Target, UPF0235 protein Metlim_0128 from Methanomicrobiaceae (possibly one domain of it): MNLEDAVFKSGTGITITLDVSPGSKKTQFPSGYNEWRKAILCRISAPPVDGKANKEIERAVSDFFSIPKRNVSIISGQTSSLKRVLIEGIEPDRAVELLKSSINK

Starting antibody Fv: VH: EVQLVQSGAEVKKPGSSVKVSCKASGGNFRIQEISWVRQAPGQGLEWMGGIIPVIEEINYAQKFQGRVTITADESTSTAYMELSSLRSEDTAVYYCARPNDEDEATIIWGQGTLVTVSS VL: NFMLTQPHSVSESPGKTVTISCTRSSGSIDSDSLYWYQQRPGSAPTTVIYRGTKRVSGVPDRFSGSIDSSSNSASLTISGLKTEDEADYYCQSEDVSEIISVFGGGTKLTVL

Predicted structure:
């Protein structure tokens, strides 16, 4: 599992690559890793309408990393299941450590 | 509500440059990608490049590499596309476009800017 | 880099069905990054299909999108053709990771 392939240093933070599955009973981030897409799996309960899914993604990521919601933004793939998320205020090594710990349980 | 308003039509000589502006109102300009797409008369849509302002990421279509410069000014919520060494085949309508904050399925397009290159 | 190839034009009578193809030259076609646009003369394009198969809200049910992995292509199908469907149609594929995008050459639909 090469989580480092989905986590990139960017300015004062990182960008991460997500593969989002809507329509789940419960929102879950992270929910796994896809080696082919080099993307962290994310399950979202909100439907992909009116920006609700994207807002729920940002909140789930914010809660997981304990980073203020204003510092978490989807920056590409707003209309796609494959998304890039900017997280300001965390270093790549720390983010990878947290993600690996969560996914390996 | 997000709107993209572009600068007006321009007539240019071959060998000169043009800089088209795209001012965004509404949405979050800092984090939203902005793409530039052109359409020559009677021709199809052609992606030129795009920018994500917050991370200063800029990508150009290979065809335009070296001739196009895309920039963004967060303080005025304005993106710019500059095309240099203009030729007659650069005559086209130039569009800016970005994702719709209120409808994840759709794209917001500017009204288009006609650039005419003639001697 | 890849290309998206569409037929230059298609025509059909009102009430009939047309299918517009969009074939990717290299790499696998990916529905998650594939869009269809409708463009009328003098107007900017508008999205009709996103993520390969999903209809934009307000687009009639007679518009549908599909993906065929074996031919590495996407298709826009318009059934029950109306004269108002006469327009240019473009497919587009996007690379979310690098904000690189490619448009198909476009297809002029004539409804006779």
């Amino acid at each position: 599992m090469n989580l480092e392939d989905a986590v990139f240093k960017s300015g004062t933070g990182i960008t991460i690559t997500l593969d989002v599955s809507p329509g789940s009973k419960k929102t879950q981030f992270p929910s796994g890793y896809n080696e082919w897409r080099k993307a962290i799996l994310c399950r979202i309960s909100a439907p992909p309408v009116d920006g609700k899914a994207n807002k729920e993604i940002e909140r789930a990521v914010s809660d997981f990393f304990s980073i203020p919601k204003r510092n978490v933004s989807i920056i590409s793939g707003q209309t796609s299941s494959l998304k890039r998320v900017l997280i300001e205020g965390i270093e790549p090594d720390r983010a990878v450590e947290l993600l690996k710990s969560s996914i390996n349980k | 509500e997000v709107q993209l308003v572009q600068s007006g039509a321009e007539v240019k000589k071959p060998g000169s440059s043009v800089k088209v502006s795209c001012k965004a109102s509404g949405g979050n300009f800092r984090i939203q990608e902005i793409s530039w797409v052109r359409q020559a008369p009677g021709q199809g849509l052609e992606w030129m490049g795009g920018i994500i302002p917050v991370i200063e990421e800029i990508n150009y279509a290979q065809k335009f590499q070296g001739r196009v410069t895309i920039t963004a000014d967060e303080s005025t919520s304005t993106a710019y596309m500059e095309l240099s060494s203009l030729r007659s085949e650069d005559t086209a309508v130039y569009y800016c476009a970005r994702p719709n904050d209120e409808d994840e399925a759709t794209i917001i397009w500017g009204q288009g800017t006609l650039v005419t290159v003639s001697s | 880099n890849f290309m998206l190839t569409q037929p230059h034009s298609v025509s059909e009578s009102p009430g009939k069905t047309v299918t517009i193809s969009c074939t990717r030259s290299s790499g696998s076609i990916d529905s998650d990054s594939l869009y269809w646009y409708q463009q009328r003369p003098g107007s900017a394009p508008t999205t009709v299909i996103y993520r390969g198969t999903k209809r934009v809200s307000g687009v009639p049910d007679r518009f549908s999108g599909s993906i065929d992995s074996s031919s590495n292509s996407a298709s826009l199908t318009i059934s029950g053709l109306k004269t108002e469907d006469e327009a240019d149609y473009y497919c587009q594929s996007e690379d979310v990771s690098e904000i690189i995008s490619v448009f198909g050459g476009g297809t002029k639909l004539t409804v006779l």

The site centered on a target strand (S73 to S76), the following loop (G77 to S81) and a second strand bearing L82, K83, R84, L86 and E88, with the stretch around G51 and N54 also contributing. Numbering is sequential along each chain, and antibody residues are marked heavy-chain or light-chain. Each step was compared with the parent, the best design up to that point. All structures and binding outcomes were computed, with no measurements behind them.

Step 1 made the swap heavy-chain P99L in CDR-H3, where proline lay against target Q78. The predicted effect on affinity was detrimental. The variant could not be placed reliably on the target, so its contacts offered no explanation. The starting design remained the parent.

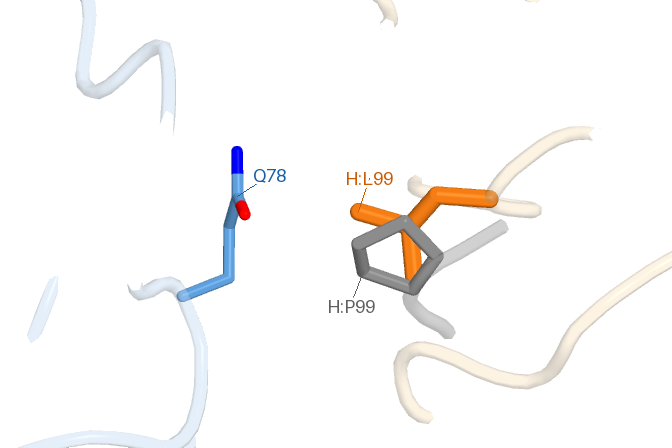
Heavy-chain P99L beside target Q78, with the old side chain gray, the new one orange and the target blue. The close-ups each come from a single predicted structure, whose polar contacts are dashed; the text counts only contacts that most of the models share.

Step 2, light-chain V96Y, replaced a CDR-L3 valine nestled among target S76, G77, L82, K83 and R84. Under this swap, modelled affinity hardly moved, and the parent was kept. Tyrosine touched target L82 and hydrogen-bonded to S80, while heavy-chain E104 lost a hydrogen bond to target N54. Gains and losses may have roughly cancelled.

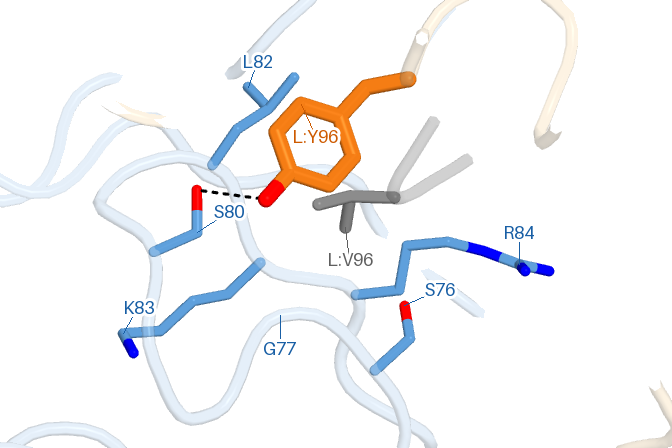
Light-chain V96Y among target S76, G77, S80, L82, K83 and R84.

Step 3 introduced heavy-chain I31V in CDR-H1, where isoleucine touched target S73. The result was an improvement in predicted binding, and the swap was carried forward. Valine met both S73 and I75 of the target. Being shorter by a methylene group, it may have settled more easily against the strand in this setting.

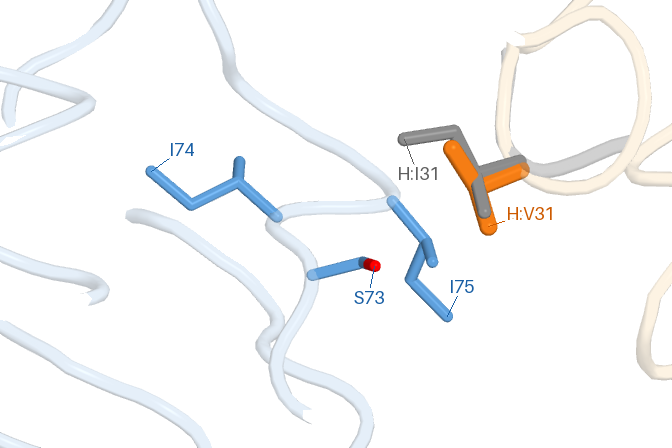
Heavy-chain I31V against target S73, I74 and I75.

Step 4 combined heavy-chain E102K/E104Y/I107M in CDR-H3. Heavy-chain E102 had grazed target D50 and G51, and heavy-chain I107 had no lasting contact. Heavy-chain E104 had lain against target G51, A53 and N54, hydrogen-bonding to the backbone of the last two. The computed effect on affinity was unfavorable, and the set was dropped. Tyrosine touched target G51, N54 and Q78, but neither lysine nor methionine engaged, and heavy-chain V31 and I55 left target I75. The lost backbone bonds and hydrophobic contact may have mattered, although no swap was isolated.

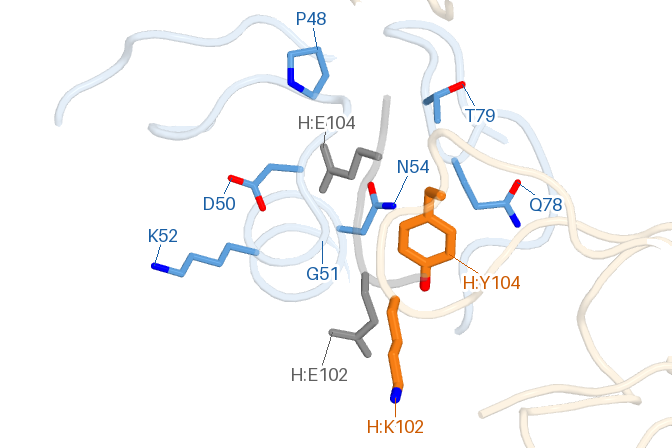
Heavy-chain E102K/E104Y near target D50, G51, N54 and Q78.

Step 5 applied heavy-chain P99L to the current parent, whose proline still rested on target Q78. Predicted affinity moved sharply downward, and the proline stayed. Leucine also reached target Q78, but the pose shifted: heavy-chain I55 traded target I75 for L86, and heavy-chain E104 lost target G51 and its backbone bond to A53. With these neighbors, the bulkier residue apparently could not fit without disturbing the interface.

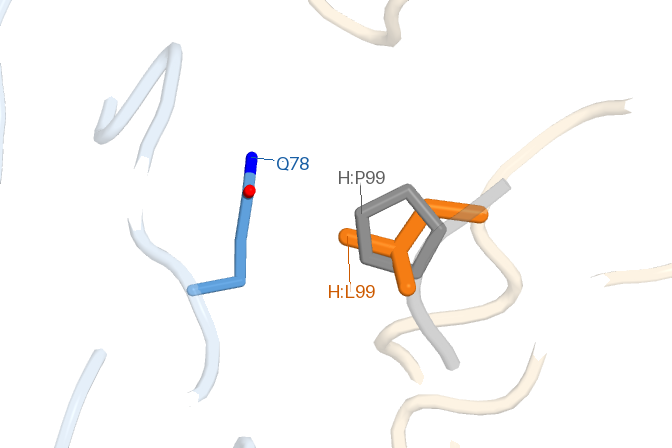
Heavy-chain P99L next to target Q78.

Step 6 introduced light-chain S97L in CDR-L3, where serine only brushed target R84. Modelled binding improved, and this variant became the parent. Leucine lay against target L82 and R84, while light-chain V96 gave up its contact with that arginine. The gain plausibly came from covering nonpolar surface that serine was too small and polar to bury.

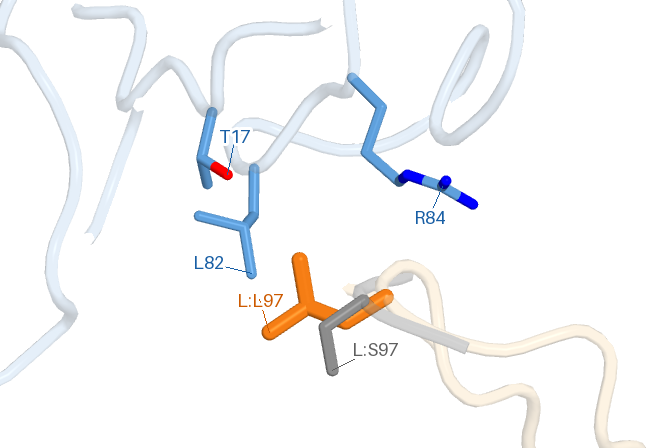
Light-chain S97L with target T17, L82 and R84.

Step 7, heavy-chain E57T, replaced the CDR-H2 glutamate that formed a salt bridge with target R84. The expected effect on affinity was strongly detrimental, and the swap was discarded. Threonine, short and neutral, made no stable contact, which pointed to the missing charge pair as the cause.

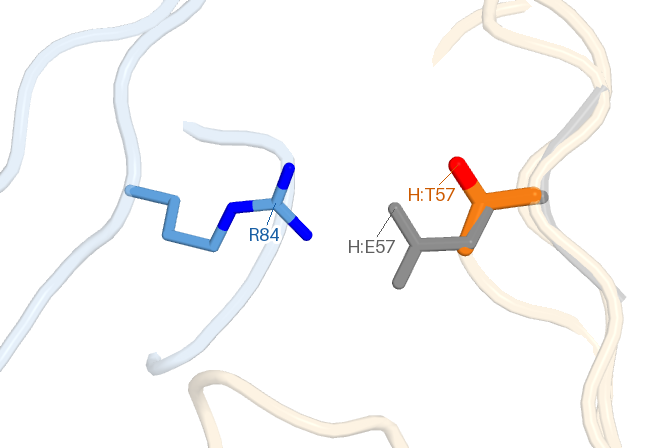
Heavy-chain E57T facing target R84.

Step 8 joined heavy-chain E57Q/E104Y with light-chain I99D. The first glutamate had paired with target R84, the second had touched target G51 and hydrogen-bonded to N54, and the isoleucine had no steady partner. Under these swaps, computed affinity fell steeply, leaving the parent in place. Glutamine hydrogen-bonded to target R84, aspartate formed a salt bridge with it, and tyrosine touched only target Q78. Light-chain hydrogen bonds to target S76 and T79 disappeared. The relocated salt bridge seemingly could not offset the combined losses.

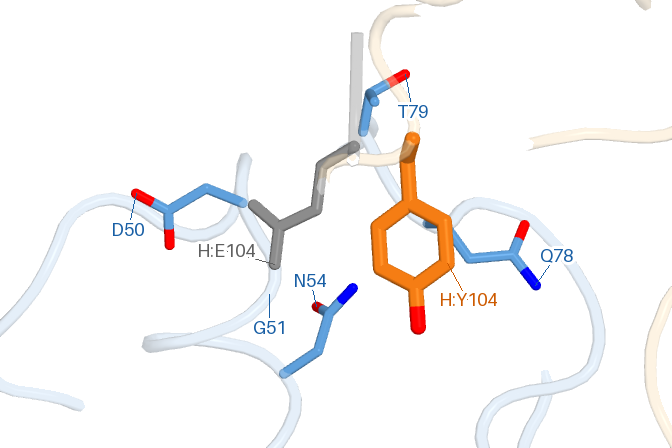
Heavy-chain E104Y near target D50, G51, N54, Q78 and T79, with the old binder superposed on the new pose.

Step 9 restored isoleucine through heavy-chain V31I, at a valine then touching target S73. What followed was a decline in predicted binding, so valine was retained. Isoleucine touched the same serine, but light-chain V96 lost its backbone hydrogen bond to target S76, and light-chain L97 left target R84. The extra bulk may have altered how the Fv sat, since the local contact explained nothing.

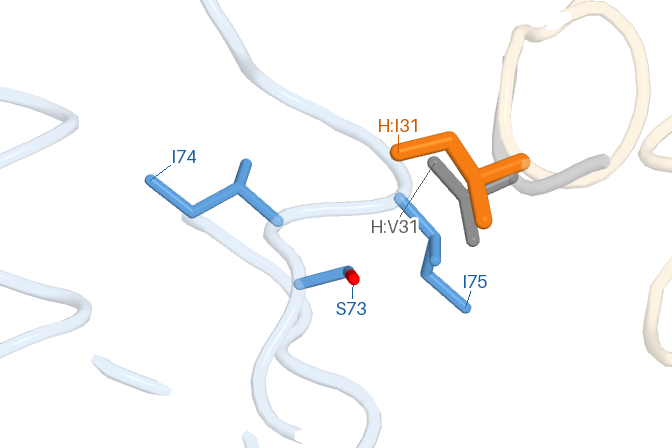
Heavy-chain V31I alongside target S73, I74 and I75.

Step 10 made heavy-chain N28A/V31I/E104P. The asparagine had no persistent contact, the valine touched target S73, and the glutamate engaged target G51 and N54. Essentially no effect on affinity was predicted, and the parent stood. Alanine remained unengaged, isoleucine met target S73 and I75, and proline lay against target D50, Q78 and T79. New hydrogen bonds formed elsewhere with target G51, Q78 and S80. Because isoleucine alone had been unfavorable in this parent, the accompanying swaps probably compensated for it.

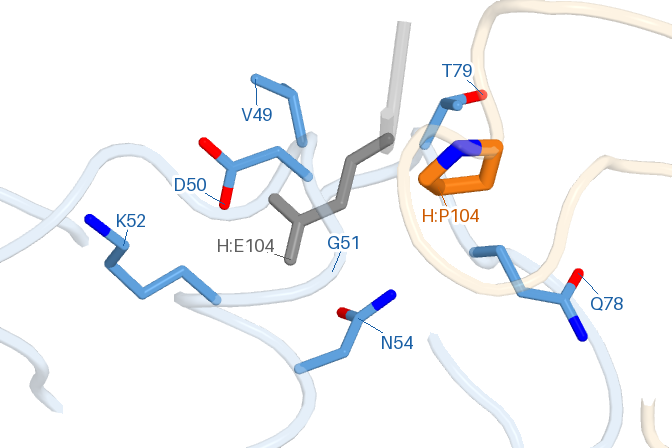
Heavy-chain E104P amid target D50, G51, N54, Q78 and T79.

Step 11 made heavy-chain Q32F/P99L/E104Y. The glutamine had no stable contact, the proline touched target Q78, and the glutamate again engaged target G51 and N54. Under this combination, modelled affinity moved far upward, and all three swaps were carried forward. Phenylalanine rested on target Q78, leucine on T79, and tyrosine across D50, G51, Q78 and T79. Light-chain Y35 lost its hydrogen bond to target T79. The larger side chains may have enclosed these target loops cooperatively, given that the leucine had fared poorly alone, as had other sets containing the tyrosine. This step singled out none of them.

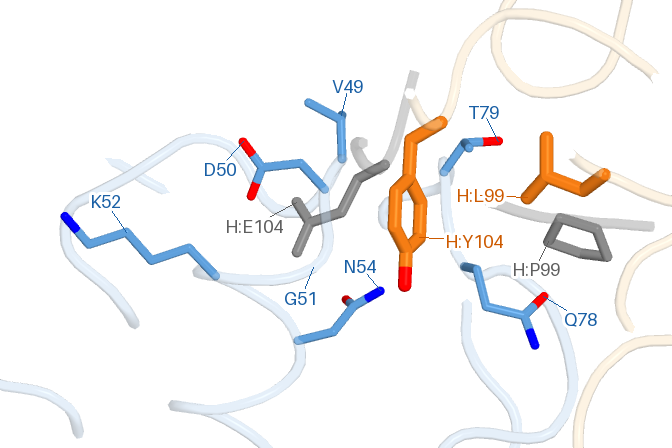
Heavy-chain P99L/E104Y with target D50, G51, N54, Q78 and T79.

Step 12 introduced heavy-chain I52R in CDR-H2, where isoleucine sat against target I75. The outcome was a large decline in computed binding, and the swap was not kept. Arginine still touched target I75 and hydrogen-bonded to its backbone, but brought a positive charge close to target R84. Repulsion likely outweighed the added bond.

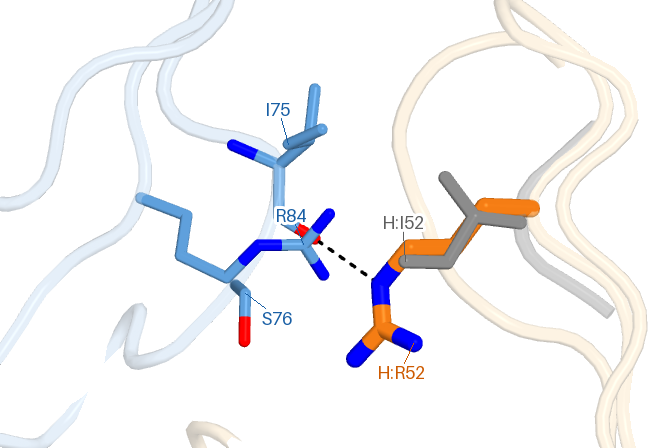
Heavy-chain I52R near target I75, S76 and R84.

Step 13 repeated heavy-chain V31I, now at a valine that touched target I75 and bonded through its backbone to target Q78. No appreciable effect on affinity was expected, and valine stayed. Isoleucine reproduced both interactions, suggesting that the earlier preference for valine depended on the surrounding residues.

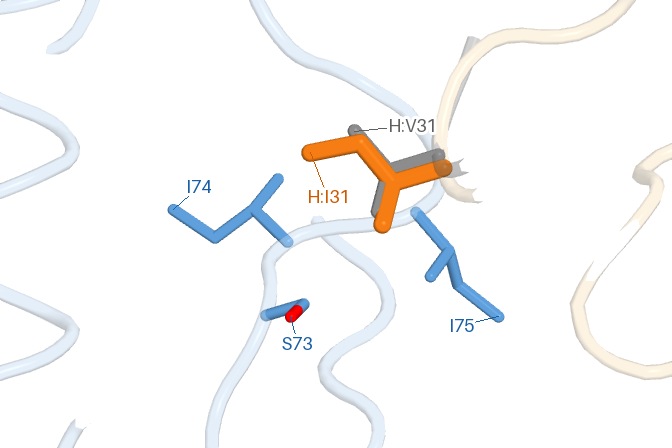
Heavy-chain V31I beside target S73, I74 and I75.

Step 14 combined heavy-chain I55L/Y104F with light-chain R51S. The isoleucine had contacted target I75 and L86, the tyrosine had spanned target D50, G51, Q78 and T79, and the CDR-L2 arginine had lain along target V49 and T79. Under these swaps, predicted affinity dropped sharply, and the parent was retained. Phenylalanine kept the tyrosine's contacts, whereas leucine exchanged target I75 for S10 and serine had no lasting partner. Light-chain V96 also left target L82 and K83. Reduced surface coverage was a plausible cause, though a role for the missing hydroxyl could not be excluded.

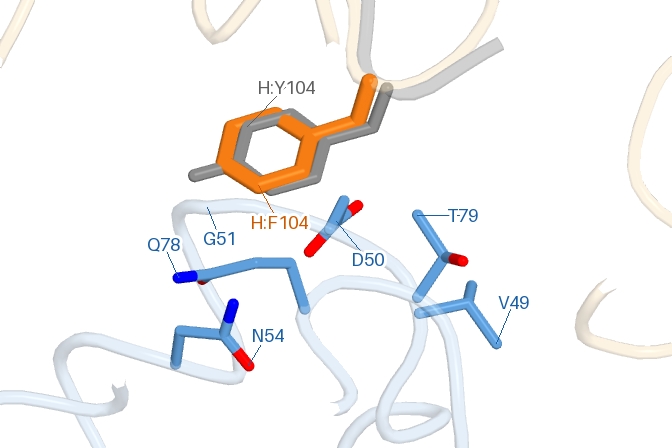
Heavy-chain Y104F against target D50, G51, Q78 and T79.

Step 15 introduced heavy-chain E57Q/Y104T with light-chain R51E. The glutamate had paired with target R84, the tyrosine had bridged the target loops bearing D50 and Q78, and the arginine had touched target V49 and T79. Modelled binding declined greatly, and the set was dropped. Glutamine offered target R84 only a hydrogen bond, threonine skimmed target V49, Q78 and T79, and the new glutamate kept the replaced arginine's contacts. Losing both the salt bridge and the aromatic ring probably hurt, but the charge reversal could not be assessed separately.

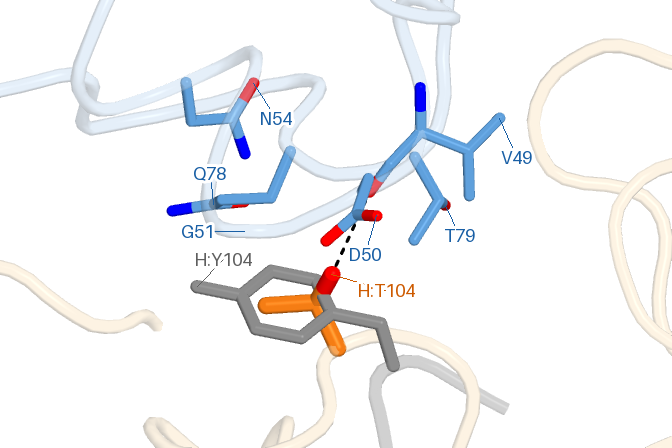
Heavy-chain Y104T near target V49, D50, G51, Q78 and T79.

Step 16 made heavy-chain Y104A alone, at the tyrosine covering target D50, G51, Q78 and T79. The predicted effect on affinity was severely detrimental, and tyrosine was kept. Alanine reached only target D50, and some contacts elsewhere with target I75, L82 and K83 were lost. The large side chain thus appeared both to fill the space between the target loops and to steady the wider interface.

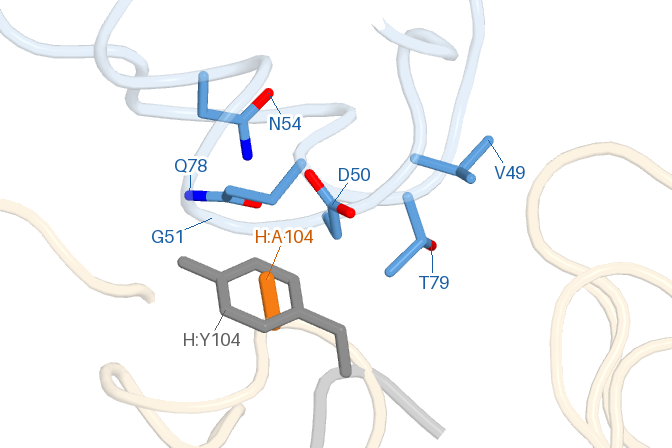
Heavy-chain Y104A with target D50, G51, Q78 and T79.

The best design overall was that of step 11, which carried heavy-chain I31V/Q32F/P99L/E104Y and light-chain S97L. Its interface was modelled with confidence, and its predicted binding was far better than that of the start.

Final antibody Fv: VH: EVQLVQSGAEVKKPGSSVKVSCKASGGNFRVFEISWVRQAPGQGLEWMGGIIPVIEEINYAQKFQGRVTITADESTSTAYMELSSLRSEDTAVYYCARLNDEDYATIIWGQGTLVTVSS VL: NFMLTQPHSVSESPGKTVTISCTRSSGSIDSDSLYWYQQRPGSAPTTVIYRGTKRVSGVPDRFSGSIDSSSNSASLTISGLKTEDEADYYCQSEDVLEIISVFGGGTKLTVL

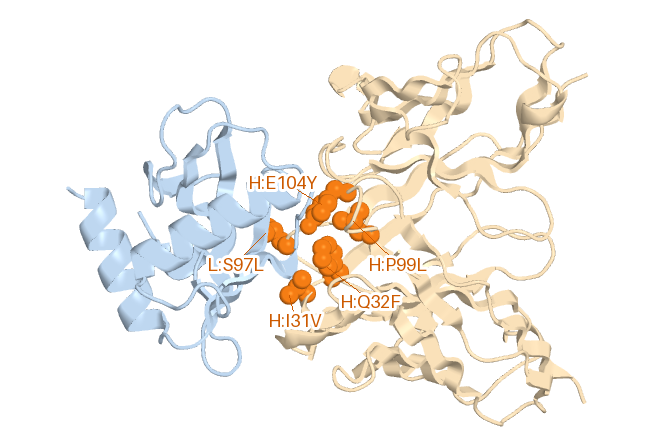
The whole final complex, with the target pale blue, the binder pale orange and side chains that differ from the start as orange spheres.

Taken together, the predictions favored a large aromatic residue at heavy-chain 104, with tyrosine spanning target D50, G51, Q78 and T79, accompanied by heavy-chain F32 and L99. They favored an acid at heavy-chain 57 to pair with target R84, and aliphatic side chains at heavy-chain 31, 52 and 55 around target I75, with valine matching or beating isoleucine at the first. Light-chain L97 was preferred to serine beside target L82, where light-chain V96 also sat. Light-chain R51 covered target V49 and T79 but was never varied alone, while heavy-chain R30 and V54 and light-chain D32 made contacts that went untested. The predictions disfavored a positive charge near target R84, removal of the heavy-chain 57 salt bridge, a small residue in place of heavy-chain Y104, and heavy-chain L99 without its aromatic neighbors.